# A helical minibinder against NusG

The target, transcriptional antiterminator NusG from Kineothrix alysoides: MFWGCMMNNYYVLFVKTGYEESIVRRVKGMIDPNILLPFMPYKEKIFLYKGSRILKLELCFPGYIFIETKLSPEIFILEISTIFKQNGWKFSIVNYGSKNDIVIHKEDRELLLKMLNNQFCIEQSKGFIVGDKIRVKTGALVGRESLIRKVNRHKREALIELDFMGGKRQIIVALEILEKV

The starting design, a minibinder of 63 residues: SEKEIRLKRVLKMVELVDEAMDQGNPELFAILKSLVRKFAEAKTPEERKAIYEEAKRAFKELS

Folding the sequences together gives this model.
């Protein structure tokens, strides 16, 4: 069920890489997702195997867990610290340079949510090269061609750069160029 | 700013909650959690300061 997303807060936790999925699964078993919804952004990765296209999912941000919730920062800190302590999980709450500034800002939230589908995944994009420009027709990069820094047509990948949480983030995402015109 | 003071105080109170857990002190743990919740619901800086000071006193007395 999609929440009234514009009213929810988003937070980010940094955890030990490799433990993201197990932590998210256990939190989902402990807390109603309508109260606190943990998720991990994924991205599609394209492999060509024996002439067939295979899609795999990879984490966009290894070591990071995102949380959508109506909880205020005060209650969020209490609840997350308690749960993680009780389970012996080490973590930190990601901030914008001050421990007081932990709620994802509106522009970062909008960027994140526009790129993710309803399964929290950056879907593969497909497009064309027209002259010296890329035009994306489907997928997560539609309307976001300006984020693309490099394309590797052989690997069906694009390097994109995001301004996110006070820094520049480089992510490799799936982009297939169907035709160069 | 008031927002900065508020969150700094929450972070400190949660450290006290964590300490109560380390001690195996369920009475202190319950009291401190309740005070964090009251702090989050408080409407004025004066109320928040009073609750914060109450949390520190409770920790000192029951720890």
């Amino acid at each position: 069920m999609f929440w009234g997303c514009m009213m929810n807060n988003y937070y980010v936790l940094f955890v030990k890489t490799g433990y993201e999925e197990s932590i998210v699964r256990r939190v989902k078993g402990m807390i109603d997702p309508n109260i606190l919804l943990p998720f991990m952004p994924y991205k599609e990765k394209i492999f060509l195997y024996k002439g067939s296209r295979i899609l795999k999912l990879e984490l966009c941000f290894p070591g990071y867990i995102f949380i959508e919730t109506k909880l205020s920062p005060e209650i969020f800190i209490l609840e997350i610290s308690t749960i993680f302590k009780q389970n012996g999980w080490k973590f930190s709450i990601v901030n914008y340079g001050s421990k007081n500034d932990i709620v994802i800002h509106k522009e970062d939230r909008e960027l994140l949510l526009k790129m993710l589908n309803n399964q929290f995944c950056i879907e593969q994009s497909k497009g064309f090269i027209v002259g010296d420009k890329i035009r994306v027709k489907t997928g997560a990069l539609v309307g976001r061609e300006s984020l693309i820094r490099k394309v590797n047509r052989h690997k069906r990948e694009a390097l994109i750069e995001l301004d996110f949480m006070g820094g520049k983030r480089q992510i490799i995402v799936a982009l297939e160029i169907l035709e160069k015109v | 700013s008031e927002k900065e003071i508020r969150l700094k105080r929450v972070l400190k109170m949660v450290e006290l909650v964590d300490e109560a857990m380390d001690q195996g002190n369920p009475e202190l743990f319950a009291i401190l959690k309740s005070l964090v919740r009251k702090f989050a619901e408080a409407k004025t800086p004066e109320e928040r300061k009073a609750i914060y000071e109450e949390a520190k006193r409770a920790f000192k007395e029951l720890s």

The site centres on a helical stretch of the target running from P73 to Q86. It presents the hydrophobic I75, I77 and L78, the acidic E74 and E79, and, toward one end, the polar S81, T82, K85 and Q86. A neighbouring loop contributes K99, N100 and I102. Binder helix 1 runs from this loop past I77 to K85, while binder helix 2 lies against T82, E79, L78 and I75.

All structures and verdicts on binding here come from computation, not experiment. Each round makes changes to the template, the best design so far, and is judged against it.

## Helix 1 and its surroundings

Round 1 applies E4Q+A40L to the starting design. Binder E4 touches the target's N100, and A40, on helix 2, rests against its E74 and I75. This variant is predicted to bind far less tightly than the template, and no reliable bound arrangement emerges. Leucine may be too large for the space alanine occupies, but the pair cannot separate that effect from the loss of charge at position 4.

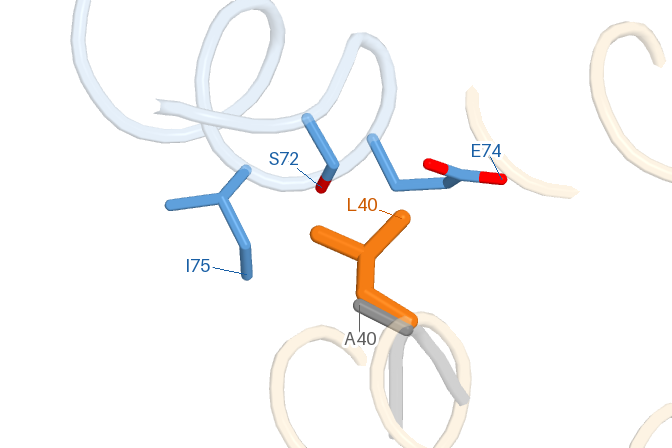
A40L laid onto the template's pose near target S72, E74 and I75, with the old side chain gray, the new one orange and target residues blue. Throughout, dashed lines are the polar contacts of just the one model drawn; some don't hold up in repeat predictions, and the text doesn't count them.

Round 2 makes V14S, at a valine that nestles against the target's I77 and L78. With serine swapped in, the design is expected to be a much weaker binder, and its position on the target becomes uncertain. A small hydroxyl-bearing side chain probably covers these hydrophobic residues poorly, and neither of their side chains can offer it a hydrogen bond.

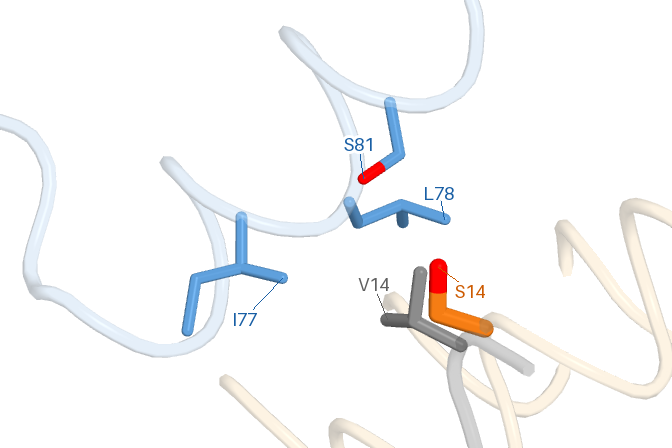
V14S beside target I77, L78 and S81.

Round 3 combines E4H+L7Q. Binder E4 meets the target's N100, while L7 lies across P73, E74 and N100. For this variant, the modelled interface binds far worse, with no dependable pose to inspect. Replacing leucine with a polar amide plausibly removes useful hydrophobic surface, although the histidine may also contribute.

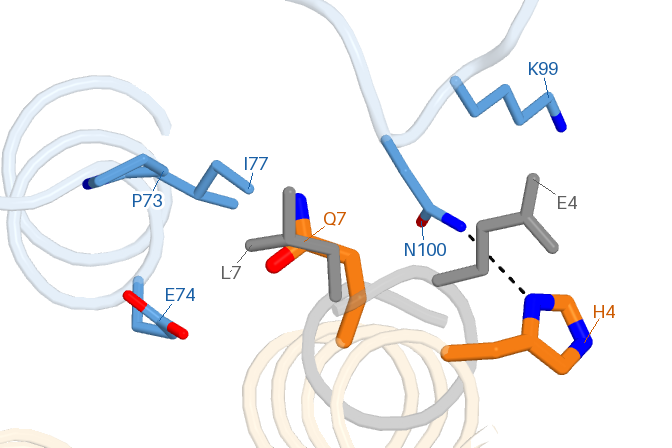
L7Q and E4H near target P73, E74, I77, K99 and N100.

Round 4 tests V17L, where the binder's valine touches the target's L78. Once leucine is introduced, the predicted interaction weakens sharply and the binder finds no convincing placement. Both residues are hydrophobic, so shape is the likelier issue: leucine reaches farther and branches later than valine, and may crowd its neighbours.

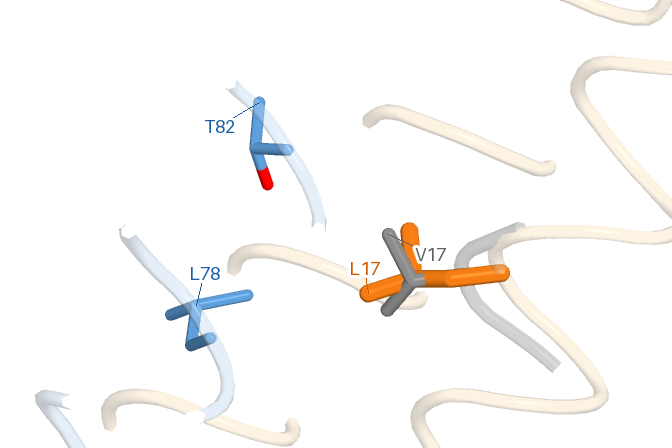
V17L beside target L78 and T82.

## The loop and the opposite flank

Round 5 introduces L7F+R37K. Binder L7 contacts the target's P73, E74 and N100; R37 lies along I75 and L78 and forms a salt bridge with E79. Predicted binding under this pair is improved, and the variant becomes the template.

F7 now touches I77, K99 and N100, while K37 keeps I75 and L78 but shows no salt bridge. Elsewhere, binder E4 leaves N100, R6 stops lying against E74, and V10 loses I77. The broad phenyl ring may fill the space between the target's helix and loop well enough to offset these losses, though neither change is tested alone.

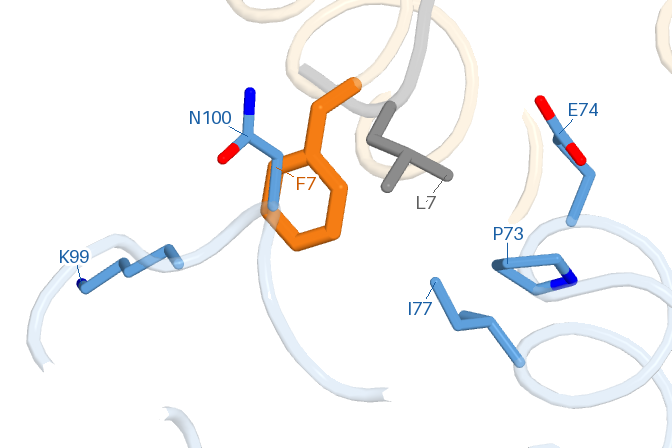
L7F among target P73, E74, I77, K99 and N100.

Round 6 pairs K33R+A40L on helix 2. Binder K33 touches the target's L78, and A40 sits against E74 and I75. The variant is computed to hold the target far less tightly than the template.

R33 trades L78 for a salt bridge with E79 and a hydrogen bond to T82, while L40 retains alanine's partners. On helix 1, F7 gains E74 and L11 gains K99, but V17, D18 and M21 lose L78, K85 and Q86, respectively. This pattern suggests that the binder rocks toward one end of the site, perhaps displaced by the larger residue at position 40.

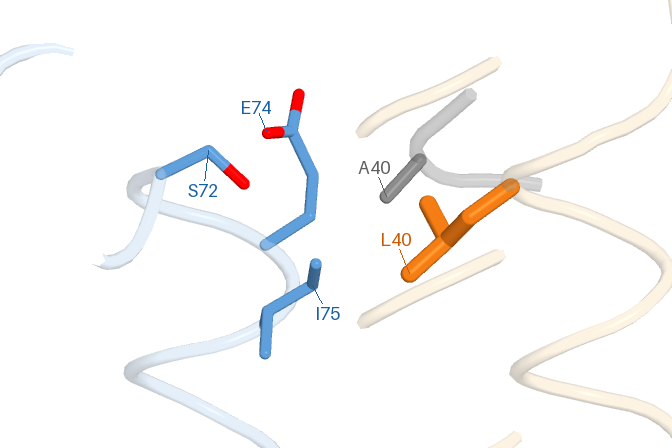
A40L beside target S72, E74 and I75.

Round 7 makes F7M+V10R. The binder's F7 contacts target I77, K99 and N100, and its V10 touches E74. Swap these in and the predicted result is a far weaker binder, without a trustworthy pose. Arginine could in principle pair with E74, but it may be too long for this position, and flexible methionine lacks the ring's flat surface. Either could be responsible.

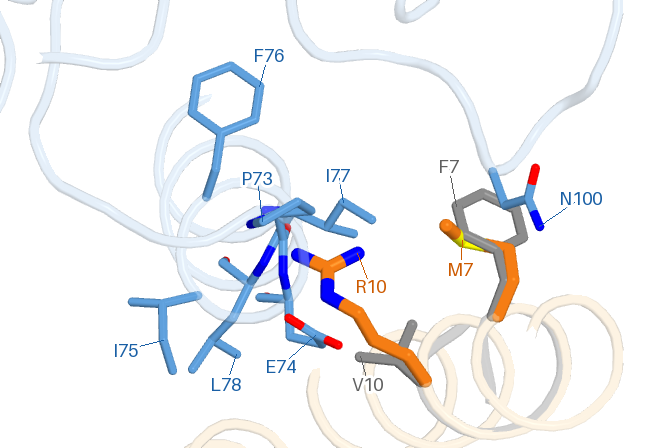
F7M and V10R laid onto the template's pose near target P73, E74, I75, I77 and N100.

## The hydrophobic centre and its borders

Round 8 tests A40L alone, at the binder alanine facing the target's E74 and I75. The interface is predicted to bind much worse, and the complex cannot be modelled with confidence. Leucine by itself is thus enough to cause a large loss, and could account for rounds 1 and 6. Helix 2 probably approaches the target so closely here that little more than a methyl group fits.

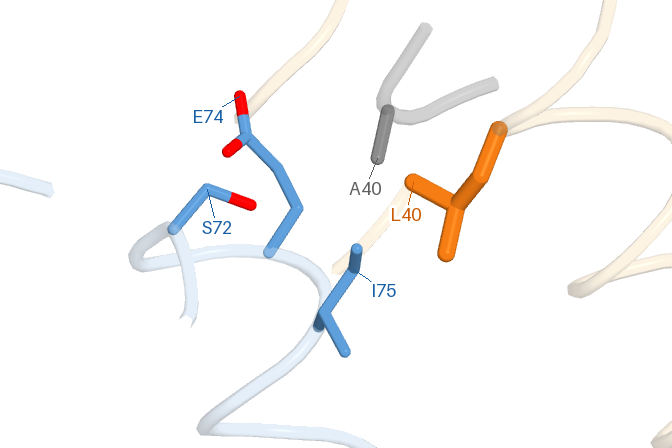
The single change A40L near target S72, E74 and I75.

Round 9 combines V17E+K37W. Binder V17 touches the target's L78, and K37 runs along I75 and L78. Once both are introduced, the computed interaction weakens greatly, leaving no well-defined binding mode. A carboxylate beside L78 would be costly to shield from water, a plausible explanation, but the tryptophan's separate effect is unknown.

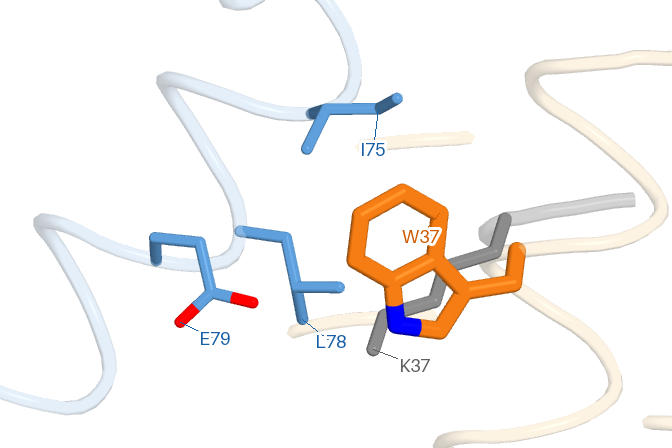
K37W beside target I75, L78 and E79.

Round 10 applies V10I+L11A. Binder V10 contacts the target's E74, and L11 contacts I77. Modelled binding is severely impaired. I10 still touches E74, but A11 makes no lasting contact with the target, and binder D18 loses K85. The likeliest cost is the hydrophobic cover stripped from I77, although an effect of the larger isoleucine cannot be excluded.

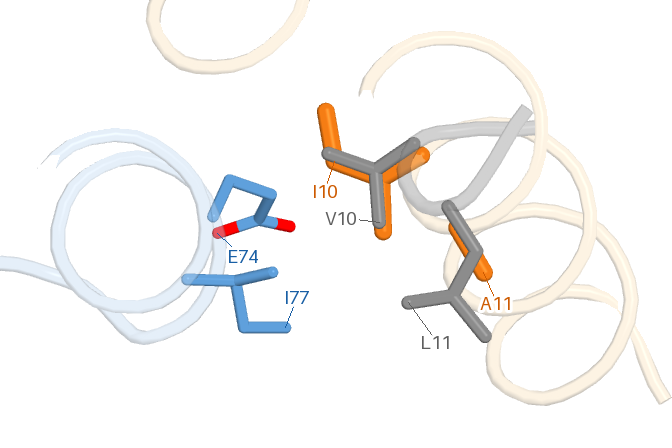
V10I and L11A near target E74 and I77.

Round 11 makes K37L, at the binder lysine lying along the target's I75 and L78. This variant is predicted to bind less tightly than the template. L37 keeps both neighbours, and binder F7 even gains the target's I102, so the contacts do not explain the decline. One possibility is that a purely hydrocarbon side chain is less suited to the nearby acidic E79 than one with a polar tip.

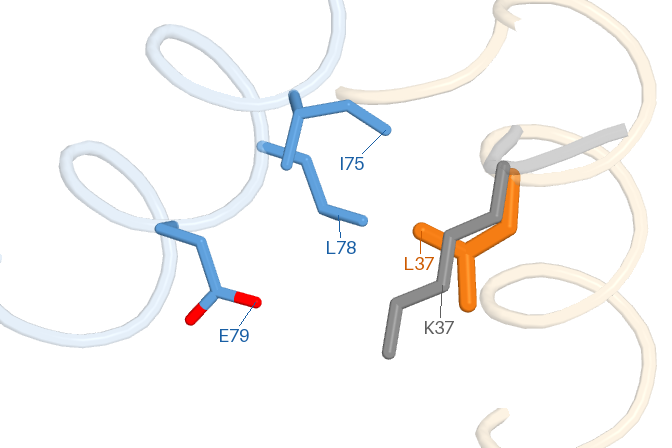
K37L beside target I75, L78 and E79.

## Along the target helix

Round 12 introduces D22K+A40N. Binder D22 forms a salt bridge with the target's K85, while A40 meets E74 and I75 at the other end of the site. With these swapped in, the design is expected to bind far more weakly, and its docking is unresolved. Lysine would face a like charge at K85, and asparagine adds bulk and polarity where space seems scarce. Their shares of the loss cannot be separated.

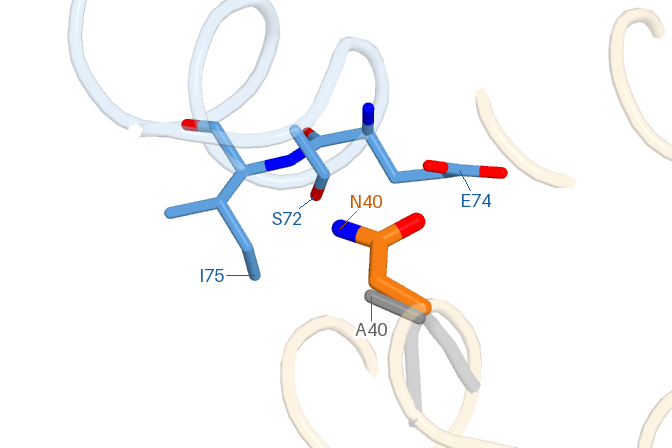
A40N laid onto the template's pose near target S72, E74 and I75.

Round 13 tests A40F, again replacing the binder's methyl group against target E74 and I75. For this variant, the computed interface binds far worse and no credible pose is found. Aliphatic, polar and aromatic replacements have now all accompanied large losses here, which points to size as the common problem.

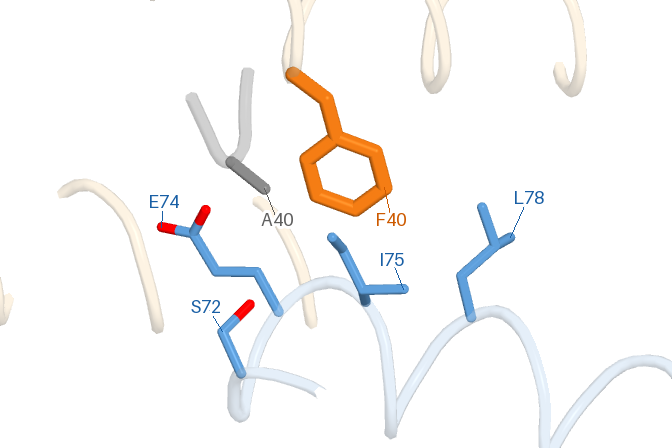
A40F among target S72, E74, I75 and L78.

Round 14 makes K33R alone, where the binder's lysine touches the target's L78. Once arginine is introduced, the predicted interaction strengthens, and the change joins L7F+R37K in the template.

R33 keeps L78 while adding a salt bridge with E79 and a hydrogen bond to T82. Binder D18 gains a hydrogen bond to S81, although M21 loses Q86. Arginine probably suits this boundary because its hydrocarbon stem can lie on leucine while its guanidinium group serves several polar partners. In round 6, A40L apparently masked this benefit.

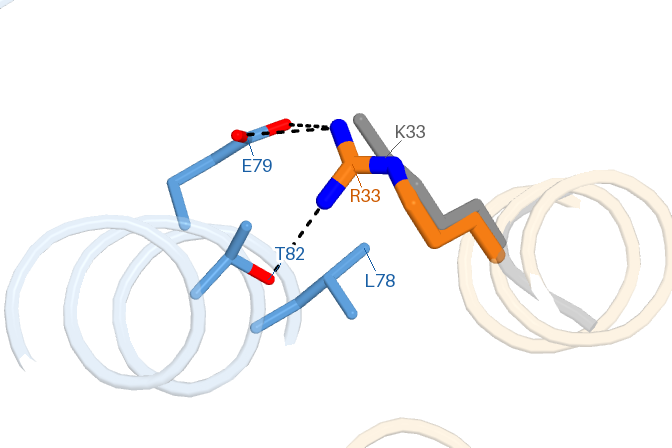
K33R beside target L78, E79 and T82.

## Around I77, L78 and E79

Round 15 pairs F7K+R33N. Binder F7 touches the target's I77, K99 and N100; R33 contacts L78 and bonds with E79 and T82. Predicted binding is heavily impaired, and the binder has no assured position on the target. Lysine would put a positive charge near K99 in place of the ring, while short, neutral asparagine cannot form arginine's salt bridge. Both may contribute.

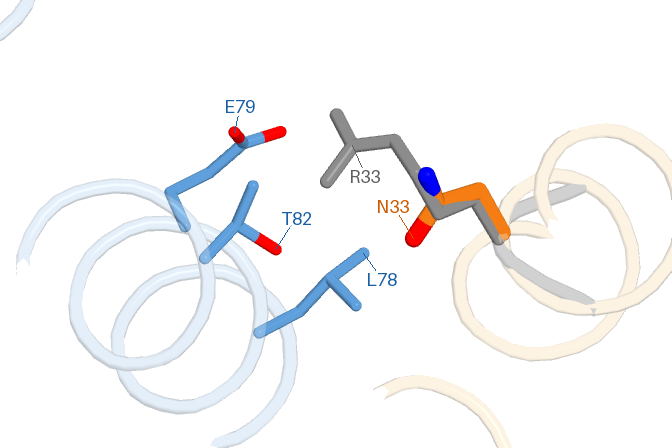
R33N laid onto the template's pose near target L78, E79 and T82.

Round 16 tests V14L, at the binder valine set against the target's I77 and L78. The variant is computed to bind much less tightly than the template. L14 retains both partners, but binder K3 loses N100, L11 loses I77, and D18 loses its hydrogen bond to S81. The longer side chain seems to prop helix 1 away from the surface. Together with V14S, this suggests that both valine's size and its hydrophobicity matter.

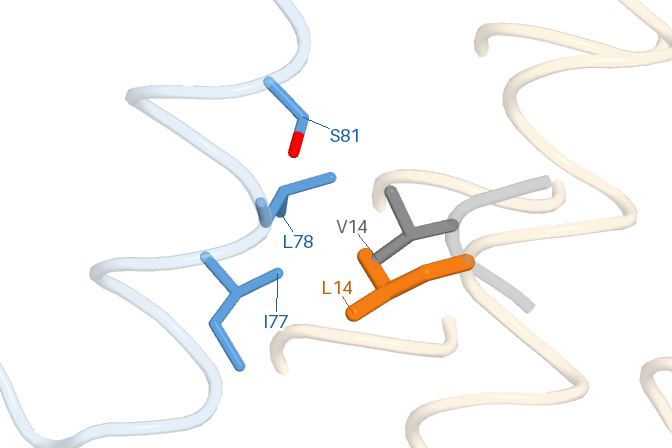
V14L beside target I77, L78 and S81.

Round 17 combines L11Y+K37Y. Binder L11 touches the target's I77; K37 lies along I75 and L78 and, in the current template, forms a salt bridge with E79. Swap in the tyrosines and the design ends up a stronger predicted binder, becoming the template.

Y11 contacts I77 and K99 and hydrogen bonds to the K99 backbone. Y37 keeps I75 and L78 and hydrogen bonds to E79. Binder M21 regains Q86, while R33 gives up its bond to T82. Each tyrosine appears to cover hydrophobic surface with its ring while reaching a polar partner with its hydroxyl, but the gain can be credited only to the pair.

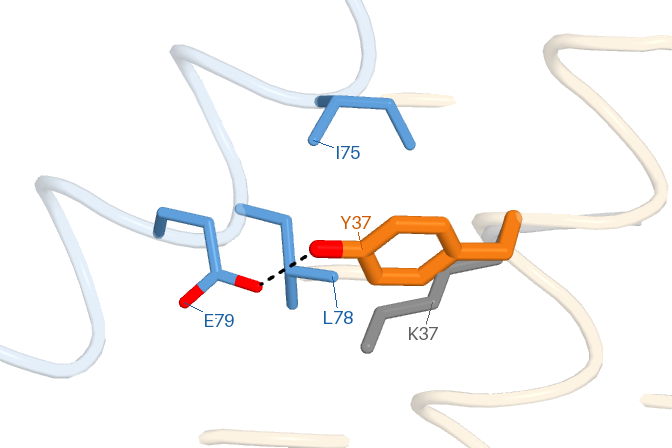
K37Y beside target I75, L78 and E79.

## The interface as a whole

The best design overall is the round 17 variant: SEKEIRFKRVYKMVELVDEAMDQGNPELFAILRSLVYKFAEAKTPEERKAIYEEAKRAFKELS

It differs from the start by L7F+L11Y+K33R+R37Y, has a confidently modelled interface, and is predicted to bind far better than the starting design.

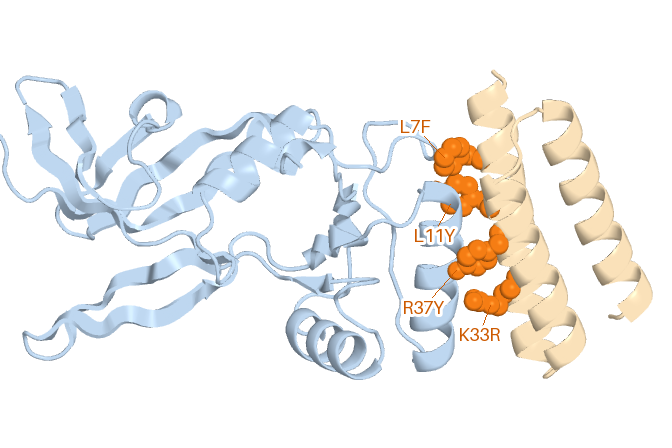
The whole final complex, with the target pale blue, the binder pale orange and the side chains that differ from the start as orange spheres.

The predictions favor compact hydrophobic residues at the centre of this site: binder V14 against the target's I77 and L78, V17 against L78, and A40 against I75. Binder V10 and V36 complete this patch, though V10 is changed only in pairs and V36 never.

At the borders, they favor larger side chains that combine hydrophobic surface with a suitable polar tip. Binder R33 and Y37 cover the target's L78 and reach E79, while Y11 links I77 to the K99 backbone, beside the nonpolar ring of F7. R33 is supported by a single change, the aromatics only by paired ones. The best design also retains the salt bridges from binder R6 to target E74 and from D22 to K85, with D18 bonding to S81.

The predictions argue against added bulk at binder positions 14, 17 and 40, serine at 14, and leucine at 37. Less certainly, they discourage polar or charged residues at 7, 10 and 17, a short side chain at 11 or 33, and a positive charge facing the target's K85.